# Substitutions in a minibinder designed against a Deinococcus VapC toxin

The target was a VapC family toxin from a type II toxin-antitoxin system of Deinococcus.

Target sequence: MTALYVDANAIAKLYLSDETGQETVFTALDGHAVIATSAITYAEVTGLLARAFHDGRIEGEQYDELAAAFGQDWNTVKVYDVSTPLSQIAARLMKSQRGLRAMDALHLASALTLRQSTALRFLTFDTRLEQTARNLMPDAFA

Starting minibinder sequence: QSSALRIRKIVLEELEKRYGVSPDEVAKFFSHRHGNTYKLLLRLGNNRRFRVKVDLEGPKSYRIVIVDDDDDEVEVEVKR

Predicted structure:
């Protein structure tokens, strides 16, 4: 059985995208029994919600509603905490992959750790991260 | 109490009533809202799946459509 690893960009579409973007992610989530991500995804997604609120794109009541929905959805996700060993994997990735951002490296390190025990698909809508992930884990994109 | 939390509670209550599903059995639960419609997906520990659509039709009035693994559809109207 193949797990789905999602980054923050991907999962955030459930809350902050148009109906098409929401359905794309919803369909991917429905297609996999196990959904995995990094613990940093919580901060990244709630940060995107907060920015949308500060920018006036959503109101305070909308923020509360979306944050509550995300918090409940989060309860069933397999979460990779940021440990020193995982951070060391991320550091090696950043050395070897020109321009790789720290948060993206933590996502890749988490996905590579999951891949040691489970076949996975990797989902992001960030084209730079997708290309790096495809190079490292081509089987996650078949 | 947010609508997302209330809707999740209502859906879990209907699944328990109709299918004997305990909230403790739920292994995957995601939802999204567009307009007055919520779509939810649930998967149990035994991989049984439910896809649920909830339309908010007025104050505390909900139209719920539940589709199970066999594509059997049940429509329910709920008032609080």
């Amino acid at each position: 059985m193949t797990a789905l690893y999602v980054d923050a960009n991907a999962i955030a579409k459930l809350y902050l995208s148009d109906e098409t973007g929401q359905e794309t992610v919803f369909t991917a989530l429905d297609g996999h029994a196990v959904i995995a991500t990094s613990a940093i995804t919580y901060a990244e997604v709630t940060g995107l919600l907060a920015r949308a609120f500060h920018d006036g794109r959503i109101e305070g009541e909308q923020y509360d509603e979306l944050a509550a929905a995300f918090g409940q959805d989060w309860n069933t996700v397999k979460v990779y905490d940021v440990s020193t060993p995982l951070s060391q994997i991320a550091a090696r990735l950043m050395k070897s992959q020109r321009g790789l951002r720290a948060m993206d490296a933590l996502h890749l390190a988490s996905a590579l750790t999951l891949r040691q025990s489970t076949a996975l698909r990797f989902l992001t809508f960030d084209t730079r991260l997708e290309q790096t992930a495809r190079n490292l884990m081509p089987d996650a994109f078949a | 109490q947010s609508s997302a939390l209330r809707i999740r509670k209502i859906v879990l209550e209907e699944l328990e009533k109709r299918y004997g599903v305990s909230p403790d059995e739920v292994a995957k639960f995601f939802s999204h809202r567009h307009g007055n419609t919520y779509k939810l997906l649930l998967r149990l520990g035994n991989n049984r799946r439910f896809r649920v659509k909830v339309d908010l039709e007025g104050p505390k009035s909900y139209r719920i459509v539940i589709v199970d693994d066999d594509d059997d559809e049940v429509e329910v109207e709920v008032k609080r």

Every structure and binding outcome described here came from computational prediction, and none was measured.

## 1. Lys28→Glu

The starting design served as the baseline. In the binder's first strand, Lys28 donated hydrogen bonds to the backbone of target Leu29 and His32 and lay against target Ile35. The candidate carried Lys28→Glu.

The predicted effect was strongly negative, and the baseline stood. The binder could no longer be placed reliably on the target. Backbone carbonyls at the end of a helix favor a positively charged donor, so a carboxylate probably replaced attraction with repulsion.

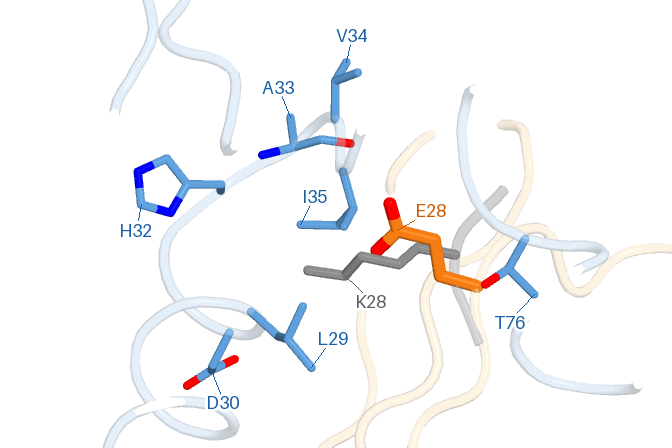
Lys28→Glu near target Leu29, His32 and Ile35, with the old side chain in gray, the new one in orange and target residues in blue. Dashes in these pictures mark polar contacts in a single prediction; a bond that most other predictions lack is treated as absent in the text.

## 2. Arg43→Phe

Arg43, in the binder's second strand, hydrogen-bonded to the backbone of target Asp30 and rested against target Ala33. This candidate tested Arg43→Phe.

The substitution had a large negative predicted effect and was discarded. No dependable binding arrangement emerged. Phenylalanine offers nonpolar surface but has neither a side-chain donor nor a charge, which this acidic stretch of the target apparently required.

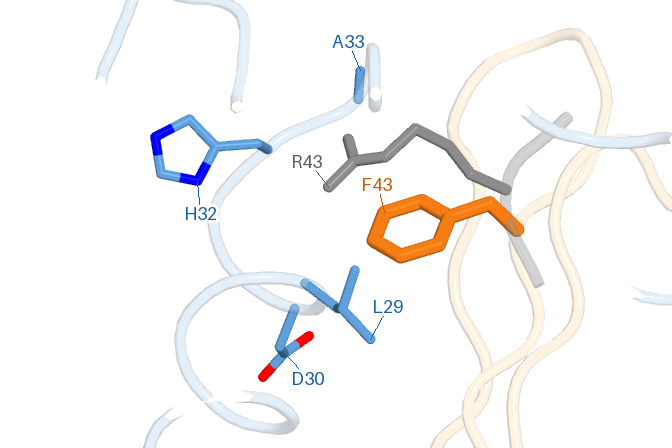
Arg43→Phe beside target Asp30 and Ala33.

## 3. Ser2→Asn and His34→Asn

Binder Ser2, in the N-terminal loop, touched target Glu65, while binder His34, in the first strand, lay against target Glu19 and hydrogen-bonded to it. The substitutions were Ser2→Asn and His34→Asn.

Their predicted effect was neutral, leaving the baseline in place. Asn2 still touched Glu65, Asn34 had no lasting partner, and binder His32 lost a hydrogen bond to target Glu23. The lost interactions seemed to contribute little.

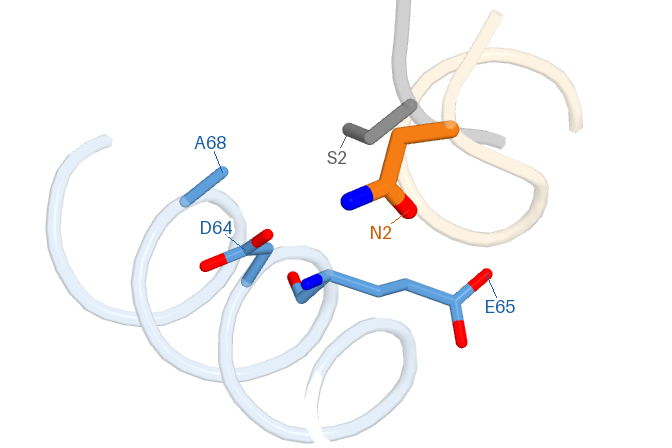
Ser2→Asn near target Asp64, Glu65 and Ala68.

## 4. Tyr38→Lys

From the binder's second strand, Tyr38 formed a hydrogen bond with target Glu65. The candidate introduced Tyr38→Lys.

Here the predicted effect was sharply negative, so tyrosine was retained. The position of the binder on the target became uncertain. Although lysine could in principle pair with a glutamate, the rigid ring may have been needed to position the donor or to support the binder's own fold.

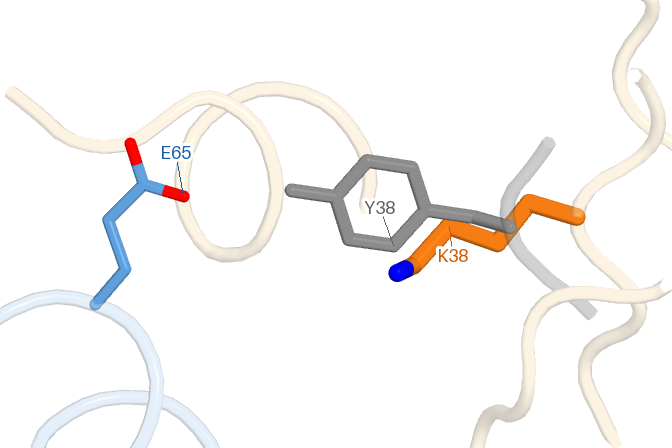
Tyr38→Lys with target Glu65.

## 5. Arg33→Gln and Leu41→Ile

Arg33, in the binder's first strand, made a salt bridge with target Glu65 and a backbone hydrogen bond with target Gln22. Leu41, in the second strand, sat against target Phe26, Leu29 and Asp30. The candidate combined Arg33→Gln with Leu41→Ile.

The pair had a positive predicted effect and became part of the baseline. Gln33 only brushed Gln22, Ile41 kept the leucine's partners, and binder Leu5 gained contact with target Ala69. The salt bridge was evidently dispensable. Isoleucine's preference for strands may have helped, but this comparison could not divide the credit.

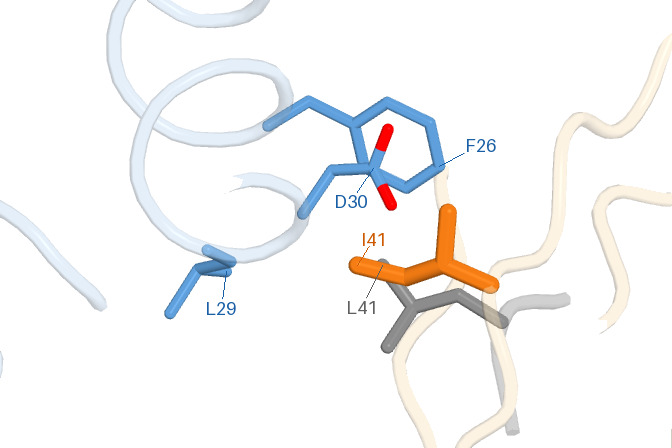
Leu41→Ile against target Phe26, Leu29 and Asp30.

## 6. Lys28→Phe and Arg51→Gln

Binder Lys28 now hydrogen-bonded to the backbone of target Leu29, Asp30 and His32 and touched target Ile35. Arg51, in the binder's third strand, formed a salt bridge with Asp30. These residues underwent Lys28→Phe and Arg51→Gln.

The predicted effect was negative, and neither was kept. Phe28 lay against target Thr76 without the lysine's hydrogen bonds, while Gln51 held Asp30 through a neutral hydrogen bond. Binder Arg8 gained hydrogen bonds, but binder Phe30 lost contact with Ile35. Removing positive charge around Asp30 was a plausible cause, though either substitution could have been responsible.

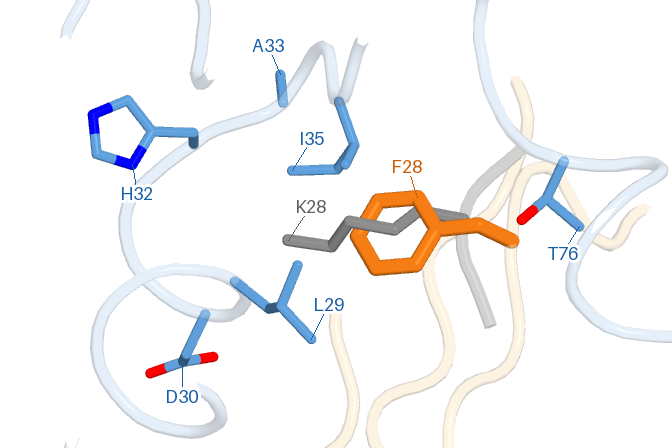
Lys28→Phe among target Leu29, Asp30, His32, Ile35 and Thr76.

## 7. Ala4→Ser, Arg8→Lys and Lys39→Pro

In the binder's helix, Ala4 grazed target Glu65 and Ala69, and Arg8 touched Ala69 while forming a salt bridge with target Asp73. In the second strand, Lys39 paired with target Glu23 and lay along target Phe26. The substitutions were Ala4→Ser, Arg8→Lys and Lys39→Pro.

A large negative predicted effect ruled this candidate out. It yielded no trustworthy model of the complex. Proline was the likeliest culprit, since it removes both the charge and a backbone amide hydrogen within a strand, but it was never tested alone.

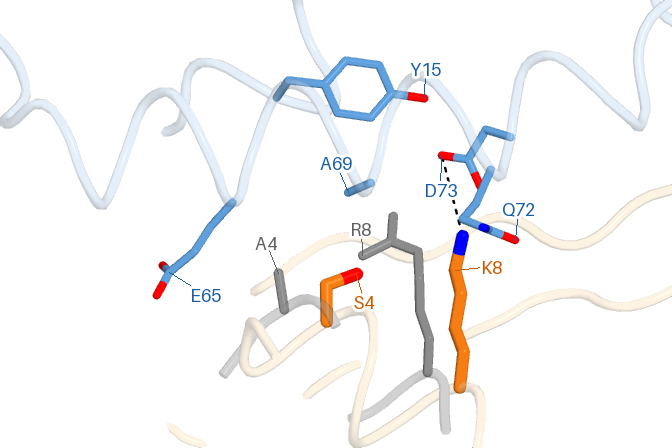
Arg8→Lys and Ala4→Ser facing target Glu65, Ala69, Gln72 and Asp73.

## 8. Ile41→Leu

Binder Ile41 contacted target Phe26, Leu29 and Asp30. Ile41→Leu restored the original residue while leaving binder Gln33 in place.

The reversal was negative in its predicted effect, so isoleucine stayed. Leu41 touched the same target residues, but binder Lys28 lost its hydrogen bond to the Asp30 backbone. Isoleucine was therefore favored in this background, perhaps because its branching subtly altered how the sheet sat on the target.

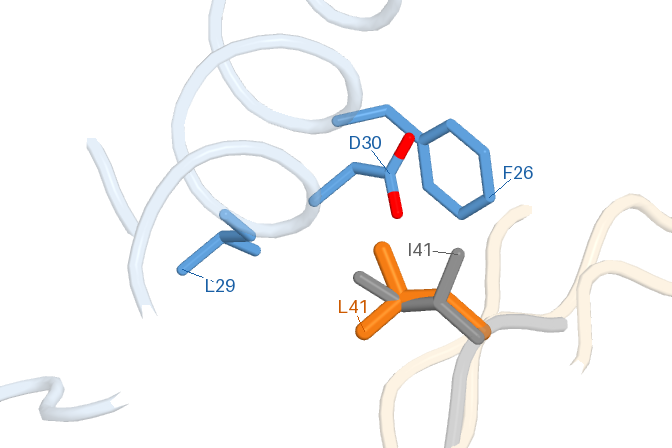
Ile41→Leu beside target Phe26, Leu29 and Asp30.

## 9. His32→Tyr

His32, in the binder's first strand, rested against target Leu14 and Phe26. The candidate carried His32→Tyr alone.

The predicted effect was positive, and tyrosine entered the baseline. Tyr32 kept both contacts, also touched target Gln22 and hydrogen-bonded to target Glu23. The larger ring probably covered the nonpolar patch more fully while extending a hydroxyl to its polar rim.

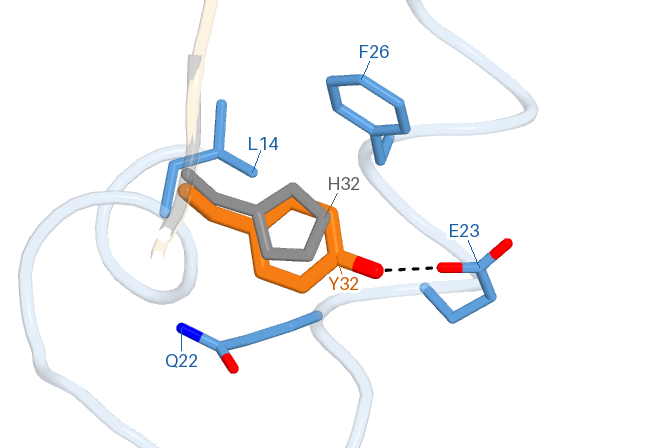
His32→Tyr among target Leu14, Gln22, Glu23 and Phe26.

## 10. Ser2→Asn, Phe29→Leu and Ile41→Leu

Binder Ser2 by now had no persistent target contact. Phe29, in the binder's first strand, skimmed target Asp73 and Thr76, and binder Ile41 still met target Phe26, Leu29 and Asp30. The candidate joined Ser2→Asn, Phe29→Leu and Ile41→Leu.

Together they produced a positive predicted effect, and all were carried forward. Asn2 remained free, binder Leu29 grazed only Asp73, and Leu41 kept the same partners. Binder Lys28 exchanged its hydrogen bonds to the target's Leu29 and Asp30 backbone for one to the Thr76 backbone. Binder Leu5 and Gln33 gained contacts with target Glu65 and Ser17, respectively.

These shifts suggested a small repositioning that could not be assigned to any one substitution. Because Ile41→Leu had been unfavorable alone, either its cost was outweighed or its effect depended on the surrounding sequence.

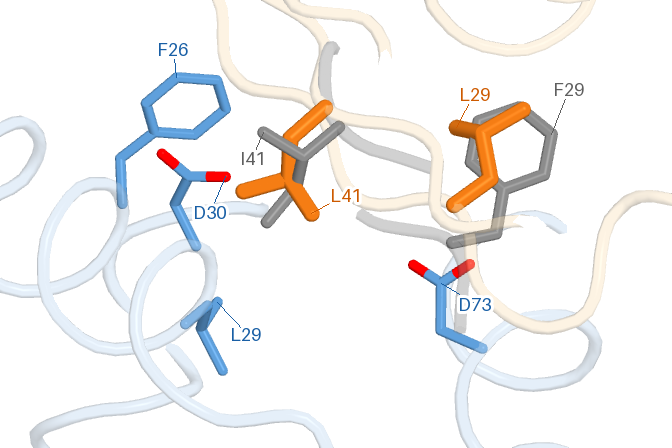
Ile41→Leu and Phe29→Leu with target Phe26, Leu29, Asp30 and Asp73.

## 11. Gly58→Ser

Gly58 lay in the binder's third strand and had no regular contact with the target. The substitution was Gly58→Ser.

Its predicted effect proved negative, and glycine remained. Ser58 did not engage the target either, yet the contacts of binder Leu5 with target Glu65 and binder Gln33 with target Ser17 disappeared. The cause was presumably indirect, perhaps a backbone conformation that glycine adopts more easily.

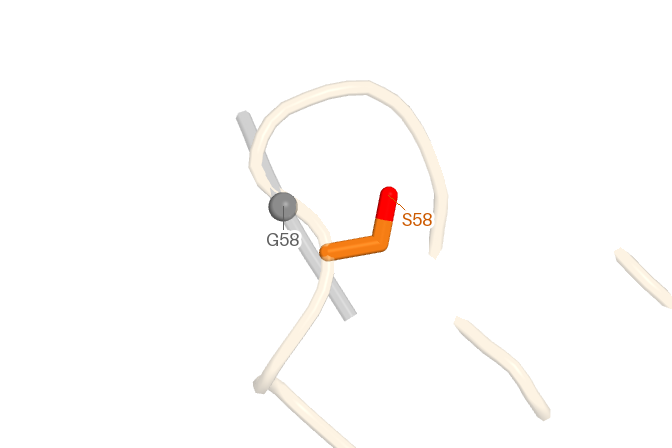
Gly58→Ser, with no target residue near enough to be drawn.

## 12. Ser3→Phe, Ala27→Gln and Pro59→Asp

Ser3, in the binder's N-terminal loop, hydrogen-bonded to target Glu65. Ala27, in the first strand, lightly touched target Thr76, and Pro59 occupied a loop without contacting the target. The candidate contained Ser3→Phe, Ala27→Gln and Pro59→Asp.

The predicted effect was heavily negative, and the baseline was unchanged. Phe3 bonded to Glu65 through backbone, Gln27 still grazed Thr76, and Asp59 found no partner. Binder Leu5 traded target Glu65 and Ala69 for Gln72, and binder Lys28 lost its bond to Thr76. A displaced helix or a loop loosened by the loss of proline may have contributed, but the contacts did not account for the size of the decline.

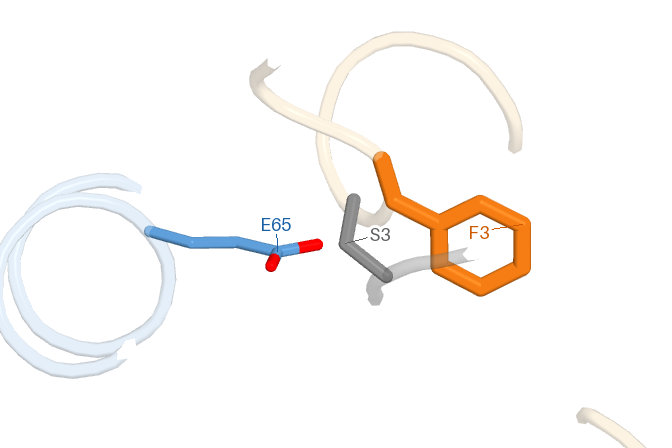
Ser3→Phe next to target Glu65.

## 13. Gln1→Ser and Lys9→Glu

Neither Gln1, at the binder's N terminus, nor Lys9, in its helix, maintained contact with the target. The candidate tested Gln1→Ser with Lys9→Glu.

The predicted effect was negligible, and the pair was not adopted. Both new residues stayed clear of the target, although binder Ser3 lost its hydrogen bond to target Glu65. The charge reversal was probably tolerated because it lay outside the interface.

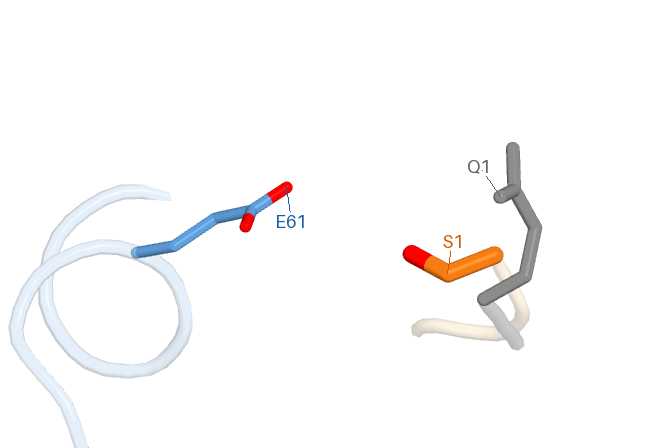
Gln1→Ser near target Glu61.

## 14. Arg8→Leu, Lys28→Arg and Lys39→Arg

Binder Arg8 formed a salt bridge with target Asp73. Binder Lys28 touched target Ile35 and bonded to the backbone of target Thr76, while binder Lys39 paired with target Glu23 and lay along target Phe26. The substitutions were Arg8→Leu, Lys28→Arg and Lys39→Arg.

This combination had a strongly negative predicted effect and was set aside. Leu8 merely brushed target Gln72, and Arg39 kept Phe26 but lost Glu23. Arg28 hydrogen-bonded to the backbone of target Leu29, His32 and Ala33, and binder Phe30 gained nonpolar contacts. Those gains apparently could not offset the lost salt bridges and the reduced packing of binder Leu5, although the individual effects were unresolved.

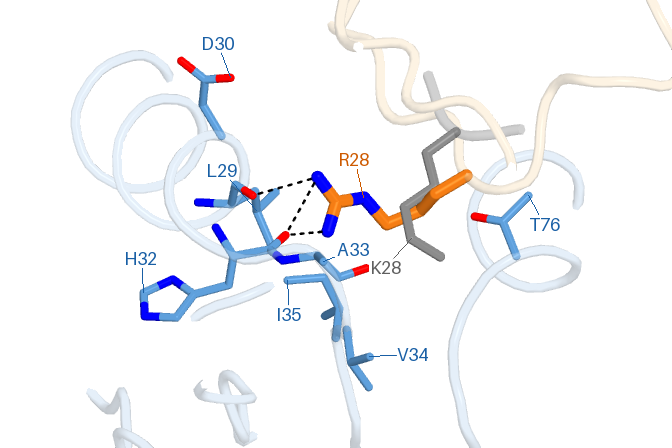
Lys28→Arg among target Leu29, His32, Ala33, Ile35 and Thr76.

## 15. Ala4→Leu

Ala4, near the start of the binder's helix, made only glancing contact with target Ala69. The candidate introduced Ala4→Leu.

With an essentially neutral predicted effect, it did not replace the baseline. Leu4 grazed target Leu66 and Ala69, and binder Lys28 shifted its packing from target Ile35 to Thr76. The added bulk probably buried too little surface to matter.

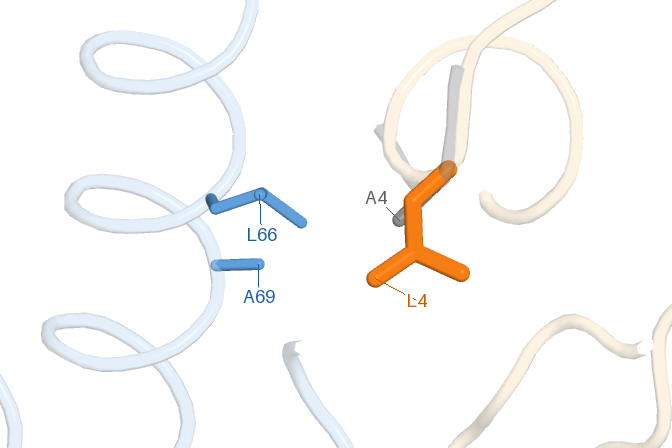
Ala4→Leu near target Leu66 and Ala69.

## 16. His34→Asn

Binder His34 now lay against target Asp18, a loop residue, and hydrogen-bonded to it. His34→Asn was made on its own.

The predicted effect was neither positive nor negative to any clear degree, and histidine stayed. Asn34 made only light contact with Asp18 and target Gln22, and binder Tyr32 lost its hydrogen bond to target Glu23. As in candidate 3, these polar contacts appeared expendable, suggesting that Tyr32 owed much of its advantage to packing.

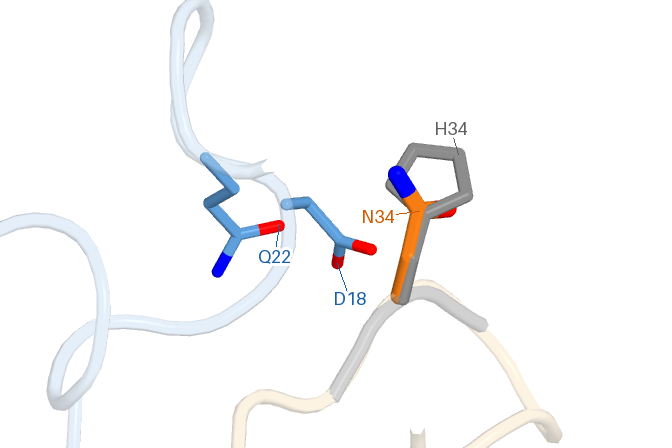
His34→Asn beside target Asp18 and Gln22.

## 17. Lys79→Arg

Lys79, in the binder's fifth strand, had no sustained contact with the target. The substitution was Lys79→Arg.

No appreciable predicted effect followed, and the baseline held. Arg79 also stayed away from the target, so an exchange that preserved charge presumably had little to alter.

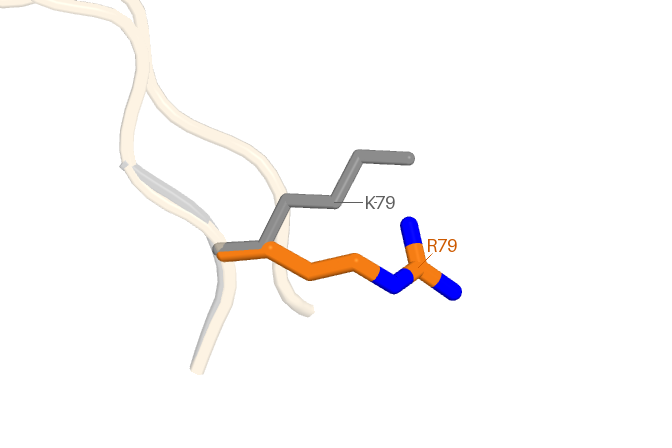
Lys79→Arg, with no target residue within drawing range.

## The resulting design

Candidate 10 was the best design overall. It differed from the start by Ser2→Asn, Phe29→Leu, His32→Tyr and Arg33→Gln, with position 41 back at leucine. The cumulative predicted effect was strongly positive, and the interface was modelled with confidence.

Final minibinder sequence: QNSALRIRKIVLEELEKRYGVSPDEVAKLFSYQHGNTYKLLLRLGNNRRFRVKVDLEGPKSYRIVIVDDDDDEVEVEVKR

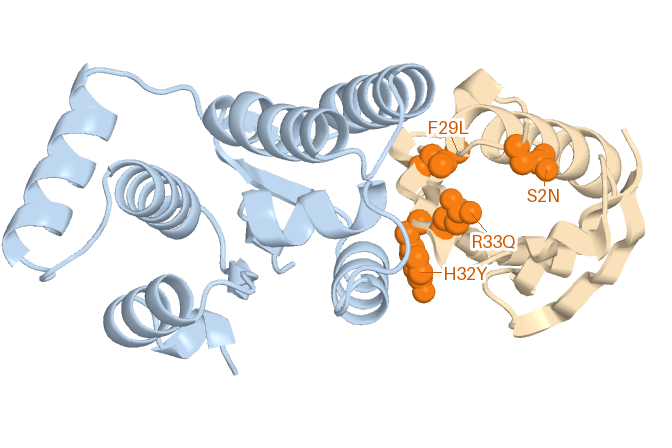
The final complex, with the target in pale blue, the binder in pale orange and side chains that differ from the start as orange spheres.

## What the predictions favor against this target

The predictions favored a sheet presenting nonpolar side chains to target Leu14, Phe26, Leu29 and Ile35. Binder Phe30, which was never varied, occupied part of this patch, and tyrosine served better than histidine at binder position 32. Position 41 accepted a branched aliphatic residue, with isoleucine ahead in the only isolated comparison, although the best design carried leucine.

Around this patch, the favored binder supplied positive charges and hydrogen-bond donors. Lys28 and Arg43 addressed target backbone groups, and Tyr38 was worth retaining over lysine. The salt bridges from binder Lys39 to target Glu23 and from binder Arg8 to target Asp73 also seemed worth preserving, though both residues were changed only in combinations. Binder Leu5 covered target Ala68 and Ala69, while a neutral glutamine sufficed at binder position 33.

The predictions argued against an acid at binder position 28, phenylalanine at 43 and serine in place of Gly58, and more tentatively against proline within the contacting strand. Substitutions at binder positions 1, 9, 34 and 79, and extra bulk at position 4, offered little predicted gain.